Client: A methionine stands out at this site, on a strand with another right beside it. The target is a DUF4440 domain-containing protein from Lactobacillaceae: MTDKEAVLQLYRDHNKYMVAGDVKRLGALLDDDFYLKHMTGMMQDKTTWLGEIQSGQMHYFSSDEAHVDISELSDDQAVLVGQSQVDASIHGSRNTWPLELTLHDQKIDGQWRIMYITARMY

The starting design is an 85-residue minibinder: SKKKRKLFEKNEKEFDKLLNKFAKKYPDLFEKVKKLAKEKGISLHEAAQLIVDDLPEEQKRDLNMLIGFIGYMEEMEKELEAEEQ

In silico complex, binder last:
């Protein structure tokens, strides 16, 4: 698998496991110091975000990929911009959001990991 | 914890920004939610949830962002209080 293919697969697996509520497989993609900045500006660390998916306080129903672009790729760092239609319920609020995620990835010990994600609406 | 407290304070600032943006964009809706919460003796979170599904799509989406953030802030505050007992 090429680095380009691996970085694309990270984004697709992230969305897949997020929708599946598979916090174990999702957590395996993320750095230990991972954080997510939501489109609202809200920031969550790894354990809080995964815990809320596990508890159902955040529940993702679907993620329909619209567009993906790798804006930076080197031997050990990548930036991927992915646009998806995300249907989710967040603390009693359900909506479909057009989310643009910017994934900042690093290759560590031969494996690509997501270091942090920022989100905005597109 | 100290790390969680710092994150909570960061999120308070981000919440204030989002709230101010919402109140400026939808002043009448914002006052309606506040009035409903007071009249029913319920939280702003609960009052917003009672009306959000009846709103036009843009207002519904924007209010749902606040609903989610309020719920998160309430949960984070509970966790901090439990840790700092």
């Amino acid at each position: 698998m090429t680095d380009k293919e691996a970085v694309l697969q990270l984004y697709r697996d992230h969305n897949k496991y997020m929708v599946a509520g598979d916090v174990k497989r999702l957590g395996a993609l993320l750095d230990d110091d991972f954080y997510l900045k939501h489109m609202t500006g809200m920031m969550q660390d790894k354990t809080t975000w995964l815990g809320e998916i596990q508890s159902g306080q955040m529940h993702y129903f679907s993620s329909d990929e619209a567009h993906v672009d790798i804006s930076e790729l080197s031997d050990d760092q990548a930036v991927l911009v992915g646009q998806s239609q995300v249907d989710a319920s967040i603390h009693g609020s359900r909506n479909t959001w057009p989310l643009e995620l910017t994934l900042h990835d690093q290759k560590i010990d031969g494996q690509w990991r997501i270091m942090y994600i920022t989100a905005r609406m597109y | 914890s100290k790390k969680k407290r710092k994150l909570f304070e960061k999120n308070e600032k981000e919440f204030d920004k989002l709230l101010n943006k919402f109140a400026k964009k939808y002043p009448d809706l914002f006052e309606k939610v506040k009035k409903l919460a007071k009249e029913k003796g319920i939280s702003l979170h609960e009052a917003a949830q009672l009306i959000v599904d009846d709103l036009p799509e843009e207002q519904k989406r924007d209010l749902n962002m606040l609903i989610g953030f309020i719920g998160y802030m309430e949960e984070m505050e509970k966790e901090l209080e439990a840790e700092e007992q």

Consultant: That is the target's Met42, which faces the binder's helix 4, while helix 1 lies along the neighbouring residues. Every structure and outcome here comes from a structural model, so treat them as plausible predictions that no measurement has confirmed.

Client: Each round is compared with the working design, the best so far. How does E14Y fare against the starting one?

Consultant: It is predicted to fare worse. The binder's Glu14, in helix 1, rests against the target's Gly41. The tyrosine cannot be placed reliably, so contacts don't explain the loss. Glu14 stays.

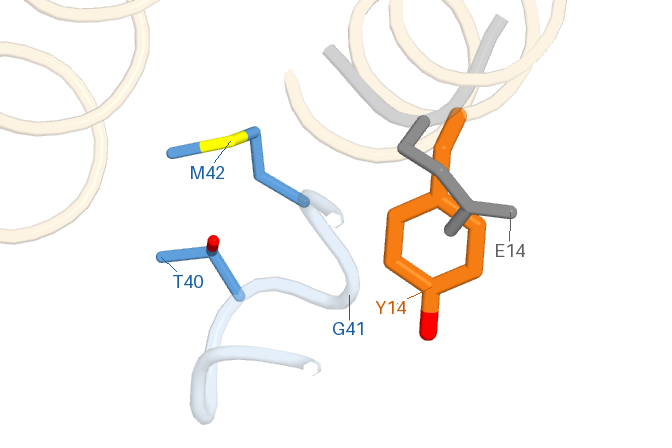
E14Y beside target Thr40, Gly41 and Met42, with the old side chain gray, the new one orange and target residues blue. The close-ups each come from a single predicted structure, whose polar contacts are dashed; the text counts only contacts that most of the models share.

Client: Would you categorise F69G as affinity-enhancing, affinity-reducing or affinity-neutral?

Consultant: Strongly affinity-enhancing, by prediction. Phe69, in helix 4, lies against the target's Thr40 and Met42, whereas glycine only grazes Met42. The binder's Phe15 and Met73 now reach that methionine, although its Tyr72 leaves the target's Thr48 and Glu52. Removing the ring probably lets the surrounding side chains close around Met42. F69G enters the working design.

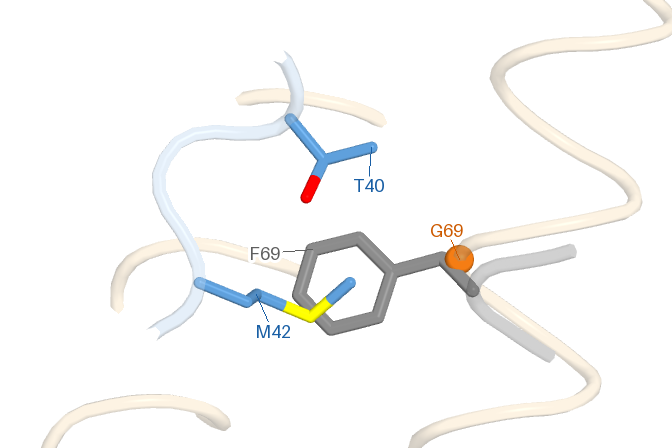
F69G with target Thr40 and Met42.

Client: How does K10E affect recognition of the target?

Consultant: Predicted recognition looks essentially the same. Lys10, in helix 1, touches the target's Met43, while glutamate finds no lasting partner. Elsewhere, the binder's Glu79 gains a hydrogen bond to the target's Thr48. The lysine's contact seems minor or easily offset, and the change is not kept.

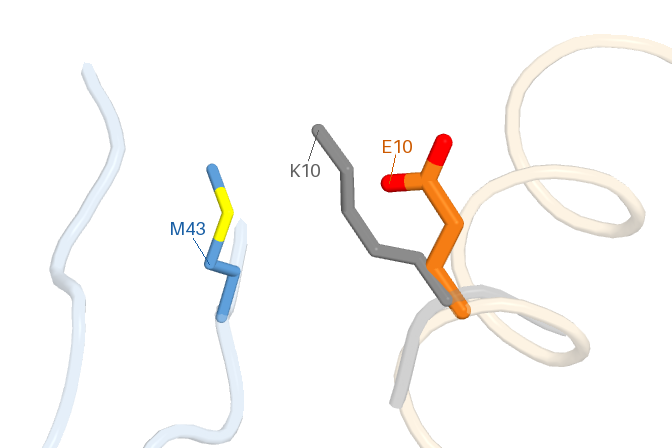
K10E with target Met43.

Client: So if I introduce G68I, does binding go down?

Consultant: No, predicted binding goes up. Gly68, in helix 4, only skims the target's Ile90, His91 and Ser93. Isoleucine settles against Thr40, Ile90, Ser93 and Trp97 there, probably filling a partly hydrophobic hollow. That apparently outweighs the costs, which include binder Asn64 losing its backbone hydrogen bond to target Ser93, and binder Glu75 nearing the like-charged target Glu52. The working design becomes G68I/F69G.

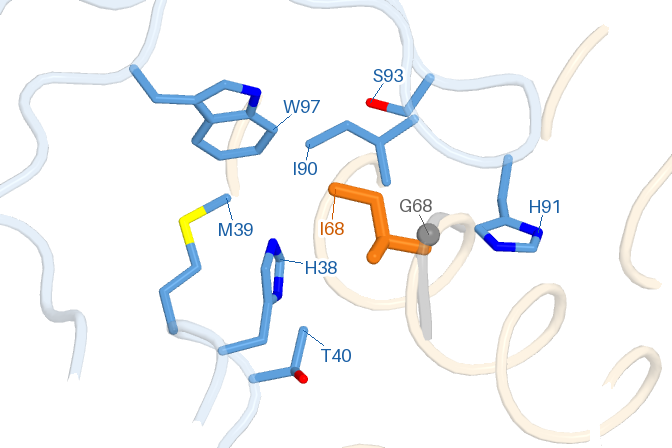
G68I among target residues including Thr40, Ile90, Ser93 and Trp97.

Client: How does G71V fare against that design?

Consultant: Far worse, in the model. Gly71, in helix 4, hydrogen-bonds through its backbone to His91 in a target loop. Valine replaces that bond with side-chain contact, and the binder's His45, Gln49 and Asn64 lose contacts with the target's His91, Gly92 and Ser93, respectively. The added bulk likely pushes the loop away. Gly71 stays.

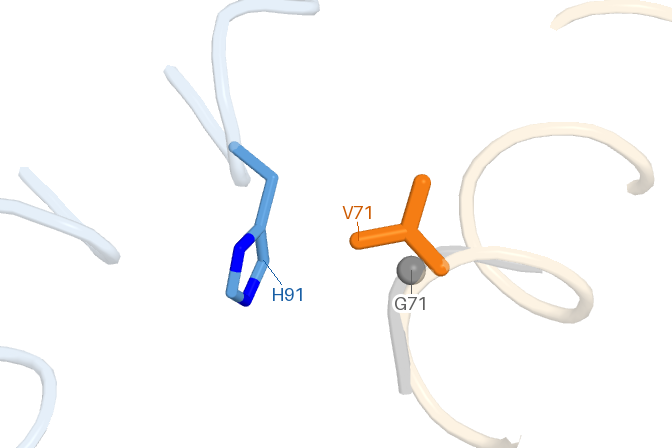
G71V with target His91.

Client: Which category does G69W fall into?

Consultant: Strongly affinity-reducing, as computed. Where glycine leaves room beside the target's Met42, tryptophan touches Thr40, Gly41 and Met42 and hydrogen-bonds to the Thr40 backbone. But the binder's Glu14, Phe15 and Arg61 lose their hold on the target's Gly41, Met42 and Met121. Like phenylalanine, it seems to make its own contacts at other residues' expense, so glycine remains.

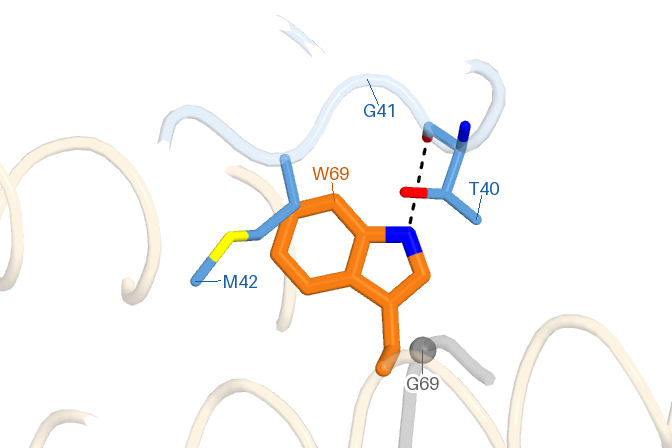
G69W with target Thr40, Gly41 and Met42.

Client: What does M65W do to recognition?

Consultant: Modelled recognition suffers badly. Met65, in helix 4, nestles among the target's Met39, Thr40, Trp97 and Met121. Tryptophan keeps those partners, though binder Asn64 loses target Trp97 and helix 1 gains contacts. That hardly explains so large a loss. Perhaps a rigid ring fits poorly where flexible methionine can adapt. Met65 stays.

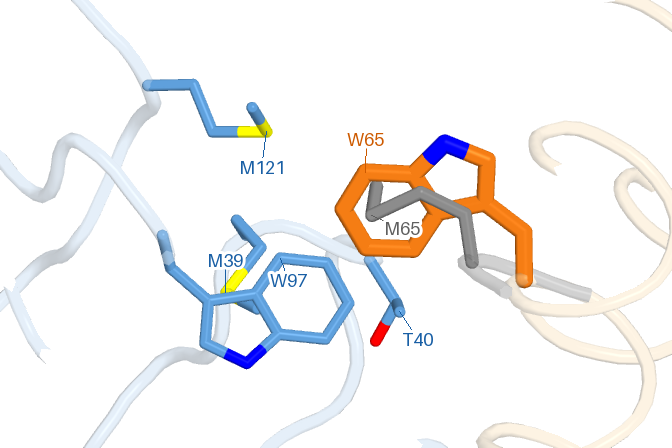
M65W with target Met39, Thr40, Trp97 and Met121.

Client: If I introduce G71P, does binding go down?

Consultant: Yes, it is predicted to drop sharply. Proline touches the target's His91 but lacks glycine's backbone bond to it. Binder Gln49 also parts from target Gly92, and binder Asn64 and Ile68 lose packing against target Ser93. Proline adds bulk and has no amide hydrogen, so it may both crowd the loop and distort the helix. It is dropped.

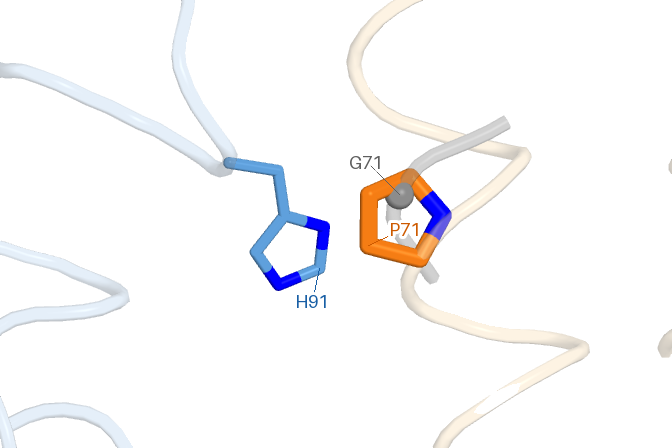
G71P with target His91.

Client: How does K10F fare?

Consultant: About equally, by prediction. Phenylalanine leans on the target's Met43, as lysine does. Among other shifts, the target's Trp97 gains the binder's Arg61 and loses its Met65. Taken with the glutamate round, this suggests that position 10 tolerates very different chemistry. The working design keeps lysine.

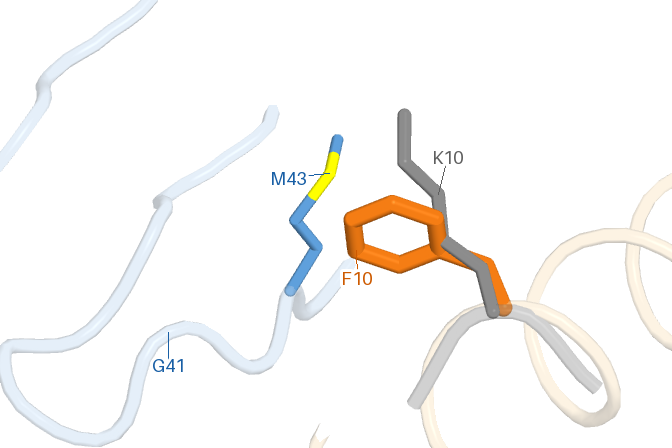
K10F with target Gly41 and Met43.

Client: How would you categorise N11T?

Consultant: Strongly affinity-reducing, in the prediction. Asn11, in helix 1, sits against the target's Met42 and Met43 and hydrogen-bonds to the Met43 backbone. Threonine keeps such a bond but stops packing against Met43, and new contacts from the binder's Leu7 and Glu14 don't compensate. The side chain's reach and shape seem to matter alongside the bond. Asn11 stays.

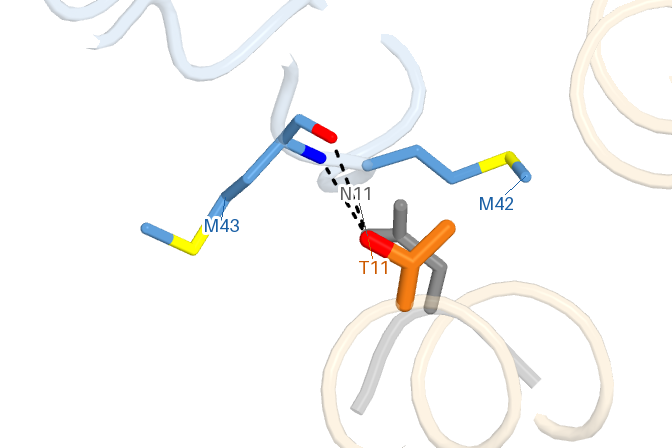
N11T with target Met42 and Met43.

Client: Help me understand the effect of Q49W on recognition.

Consultant: Recognition is expected to suffer greatly. Gln49, in helix 3, lies against the target's loop residue Gly92. Tryptophan keeps that contact and adds a hydrogen bond to the Gly92 backbone, so the contacts leave the loss unexplained. An extra bond need not make a better design, and Gln49 is retained.

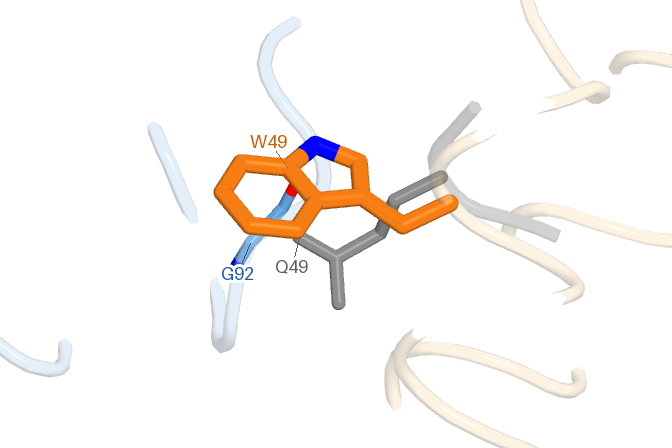
Q49W with target Gly92.

Client: And with G71S, does binding go down?

Consultant: Yes, computed binding falls steeply. Serine touches and hydrogen-bonds to the target's His91, but glycine's backbone bond is gone. The binder's His45 also loses its bond to the His91 backbone, and its Gln49 leaves the target's Gly92. Given valine and proline too, I infer that even a small side chain prevents close approach here. Glycine remains.

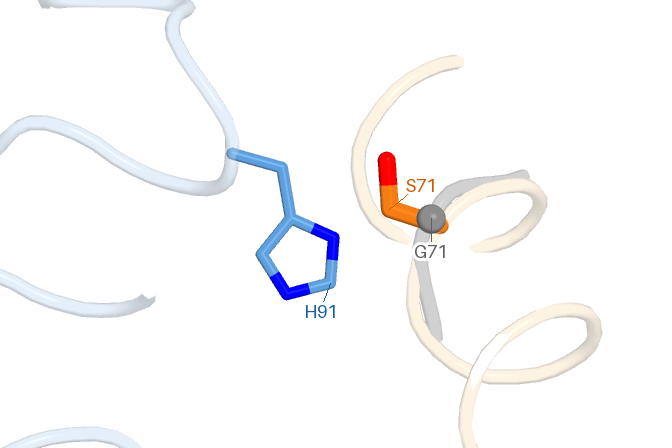
G71S with target His91.

Client: How does K4Q compare with the working design?

Consultant: It is predicted to fare about equally. Lys4, in helix 1, forms a salt bridge with the target's Asp45 and a hydrogen bond with its Thr48, while glutamine makes no persistent contact. Polar pairs at an interface's edge compete with water, which may be why these seem dispensable. The change is not carried forward.

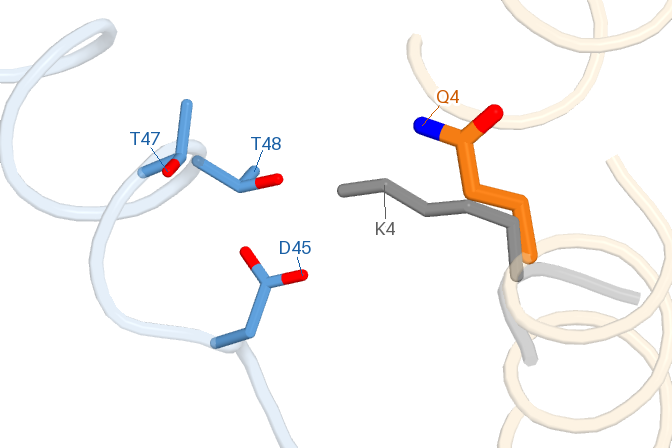
K4Q with target Asp45, Thr47 and Thr48.

Client: Is E14D affinity-enhancing, affinity-reducing or affinity-neutral?

Consultant: Affinity-reducing, as modelled. Aspartate keeps glutamate's charge and its contact with the target's Gly41, and the binder's Lys10 gains a hydrogen bond to that glycine's backbone. The contacts offer no clear cause. Since tyrosine also loses, glutamate's shape or its greater readiness to form a helix may matter. Glu14 stays.

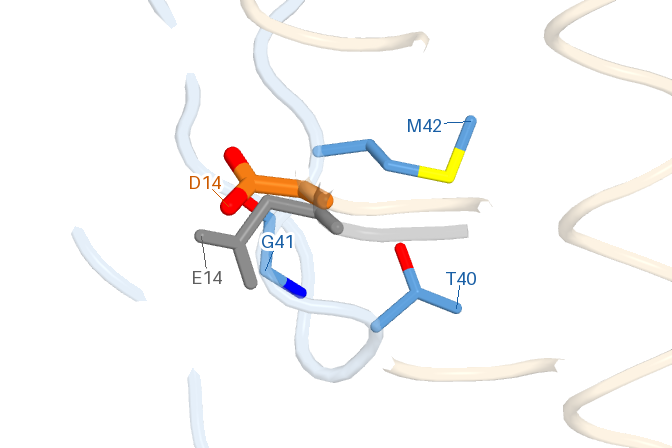
E14D with target Thr40, Gly41 and Met42.

Client: What happens to recognition with N11S?

Consultant: Predicted recognition suffers. Like threonine, serine keeps the contact with the target's Met42 and the bond to its Met43 backbone, but gives up packing against Met43. The binder's Lys3 and Lys4 pick up contacts without repairing the loss. Both replacements are probably too short to do asparagine's whole job, so Asn11 remains.

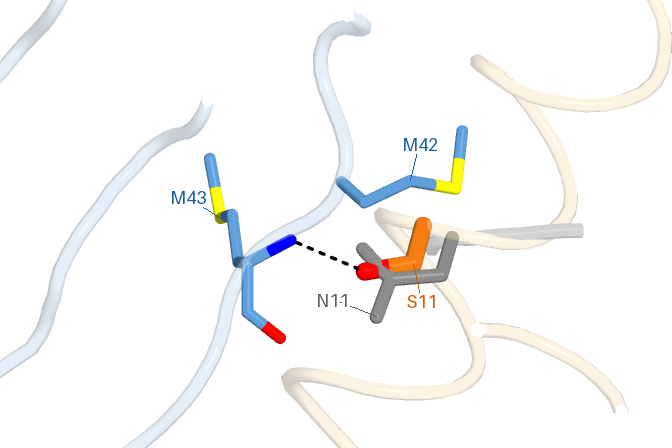
N11S with target Met42 and Met43.

Client: If I make F15I, does binding go down?

Consultant: Yes, it is expected to drop. Phe15, in helix 1, touches the target's Met42, and so does isoleucine, so the partners alone don't explain it. Aromatic rings pair well with methionine sulfur, and a smaller, branched side chain may cover it less effectively. Phe15 is kept.

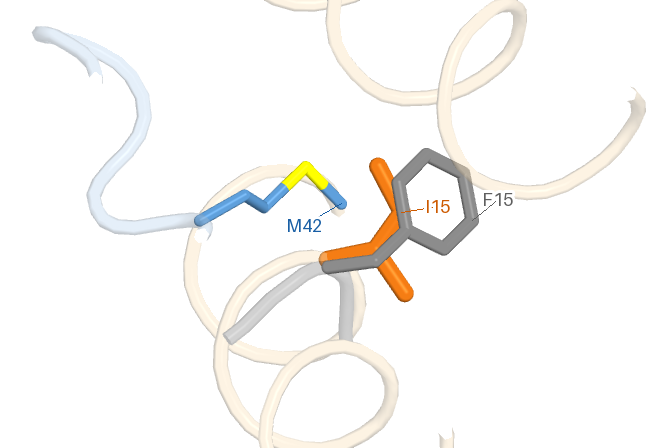
F15I with target Met42.

Client: How does Y72M fare?

Consultant: It is predicted to fare better. In the working design, Tyr72 of helix 4 hydrogen-bonds to the target's His38 and contacts its His38, Met42, Gln44, Met58 and His91. Methionine gives up the bond and Met58 but keeps the rest. No new contact explains the gain, though a slimmer, flexible side chain may fit with less strain. Y72M joins the working design.

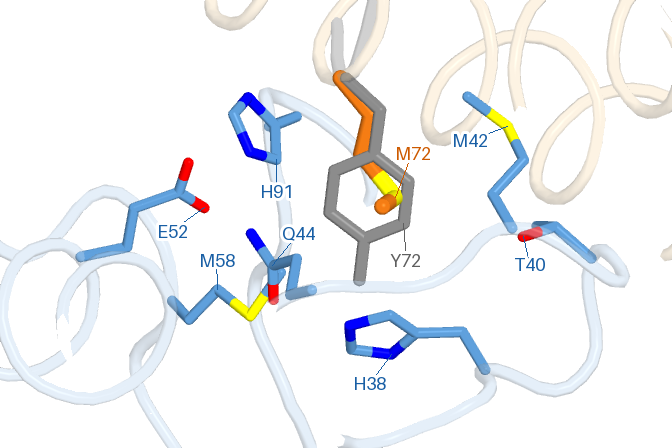
Y72M among target residues including His38, Met42, Gln44, Met58 and His91.

Client: Which design comes out best overall?

Consultant: G68I/F69G/Y72M, which is predicted to be far better than the start and has a confidently modelled interface: SKKKRKLFEKNEKEFDKLLNKFAKKYPDLFEKVKKLAKEKGISLHEAAQLIVDDLPEEQKRDLNMLIIGIGMMEEMEKELEAEEQ

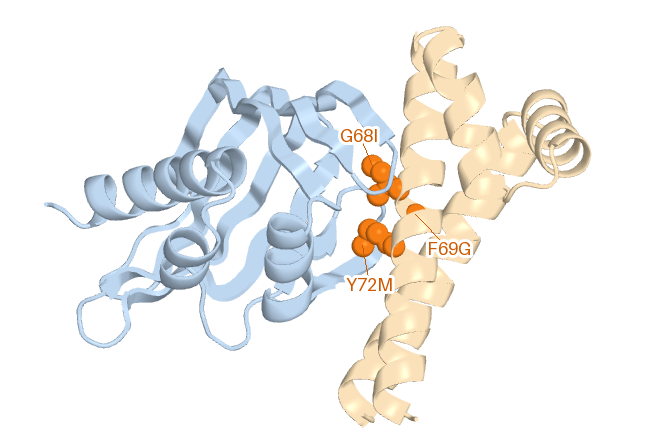
The final complex, with the target pale blue, the binder pale orange and the side chains that differ from the start as orange spheres.

Client: So what does this target want from a binder?

Consultant: The predictions favor surrounding the target's Met42 without crowding it: on the binder, an aromatic Phe15, flexible Met72 and nearby Met73, with glycine at 69 to leave room. They also favor isoleucine at 68 against the target's Ile90 and Trp97, and methionine at 65 beside its Met39 and Met121.

Along helix 1, they favor Asn11, which both bonds to and lies against the target's Met43, and Glu14 over its Gly41. At the target's His91 loop, they favor binder Gly71 for close backbone approach, with Gln49 alongside. Binder positions 4 and 10 look tolerant. The changes to avoid are large rings at 69, tryptophan at 49 or 65, shorter side chains at 11, tyrosine or aspartate at 14, isoleucine at 15, and probably any side chain at 71.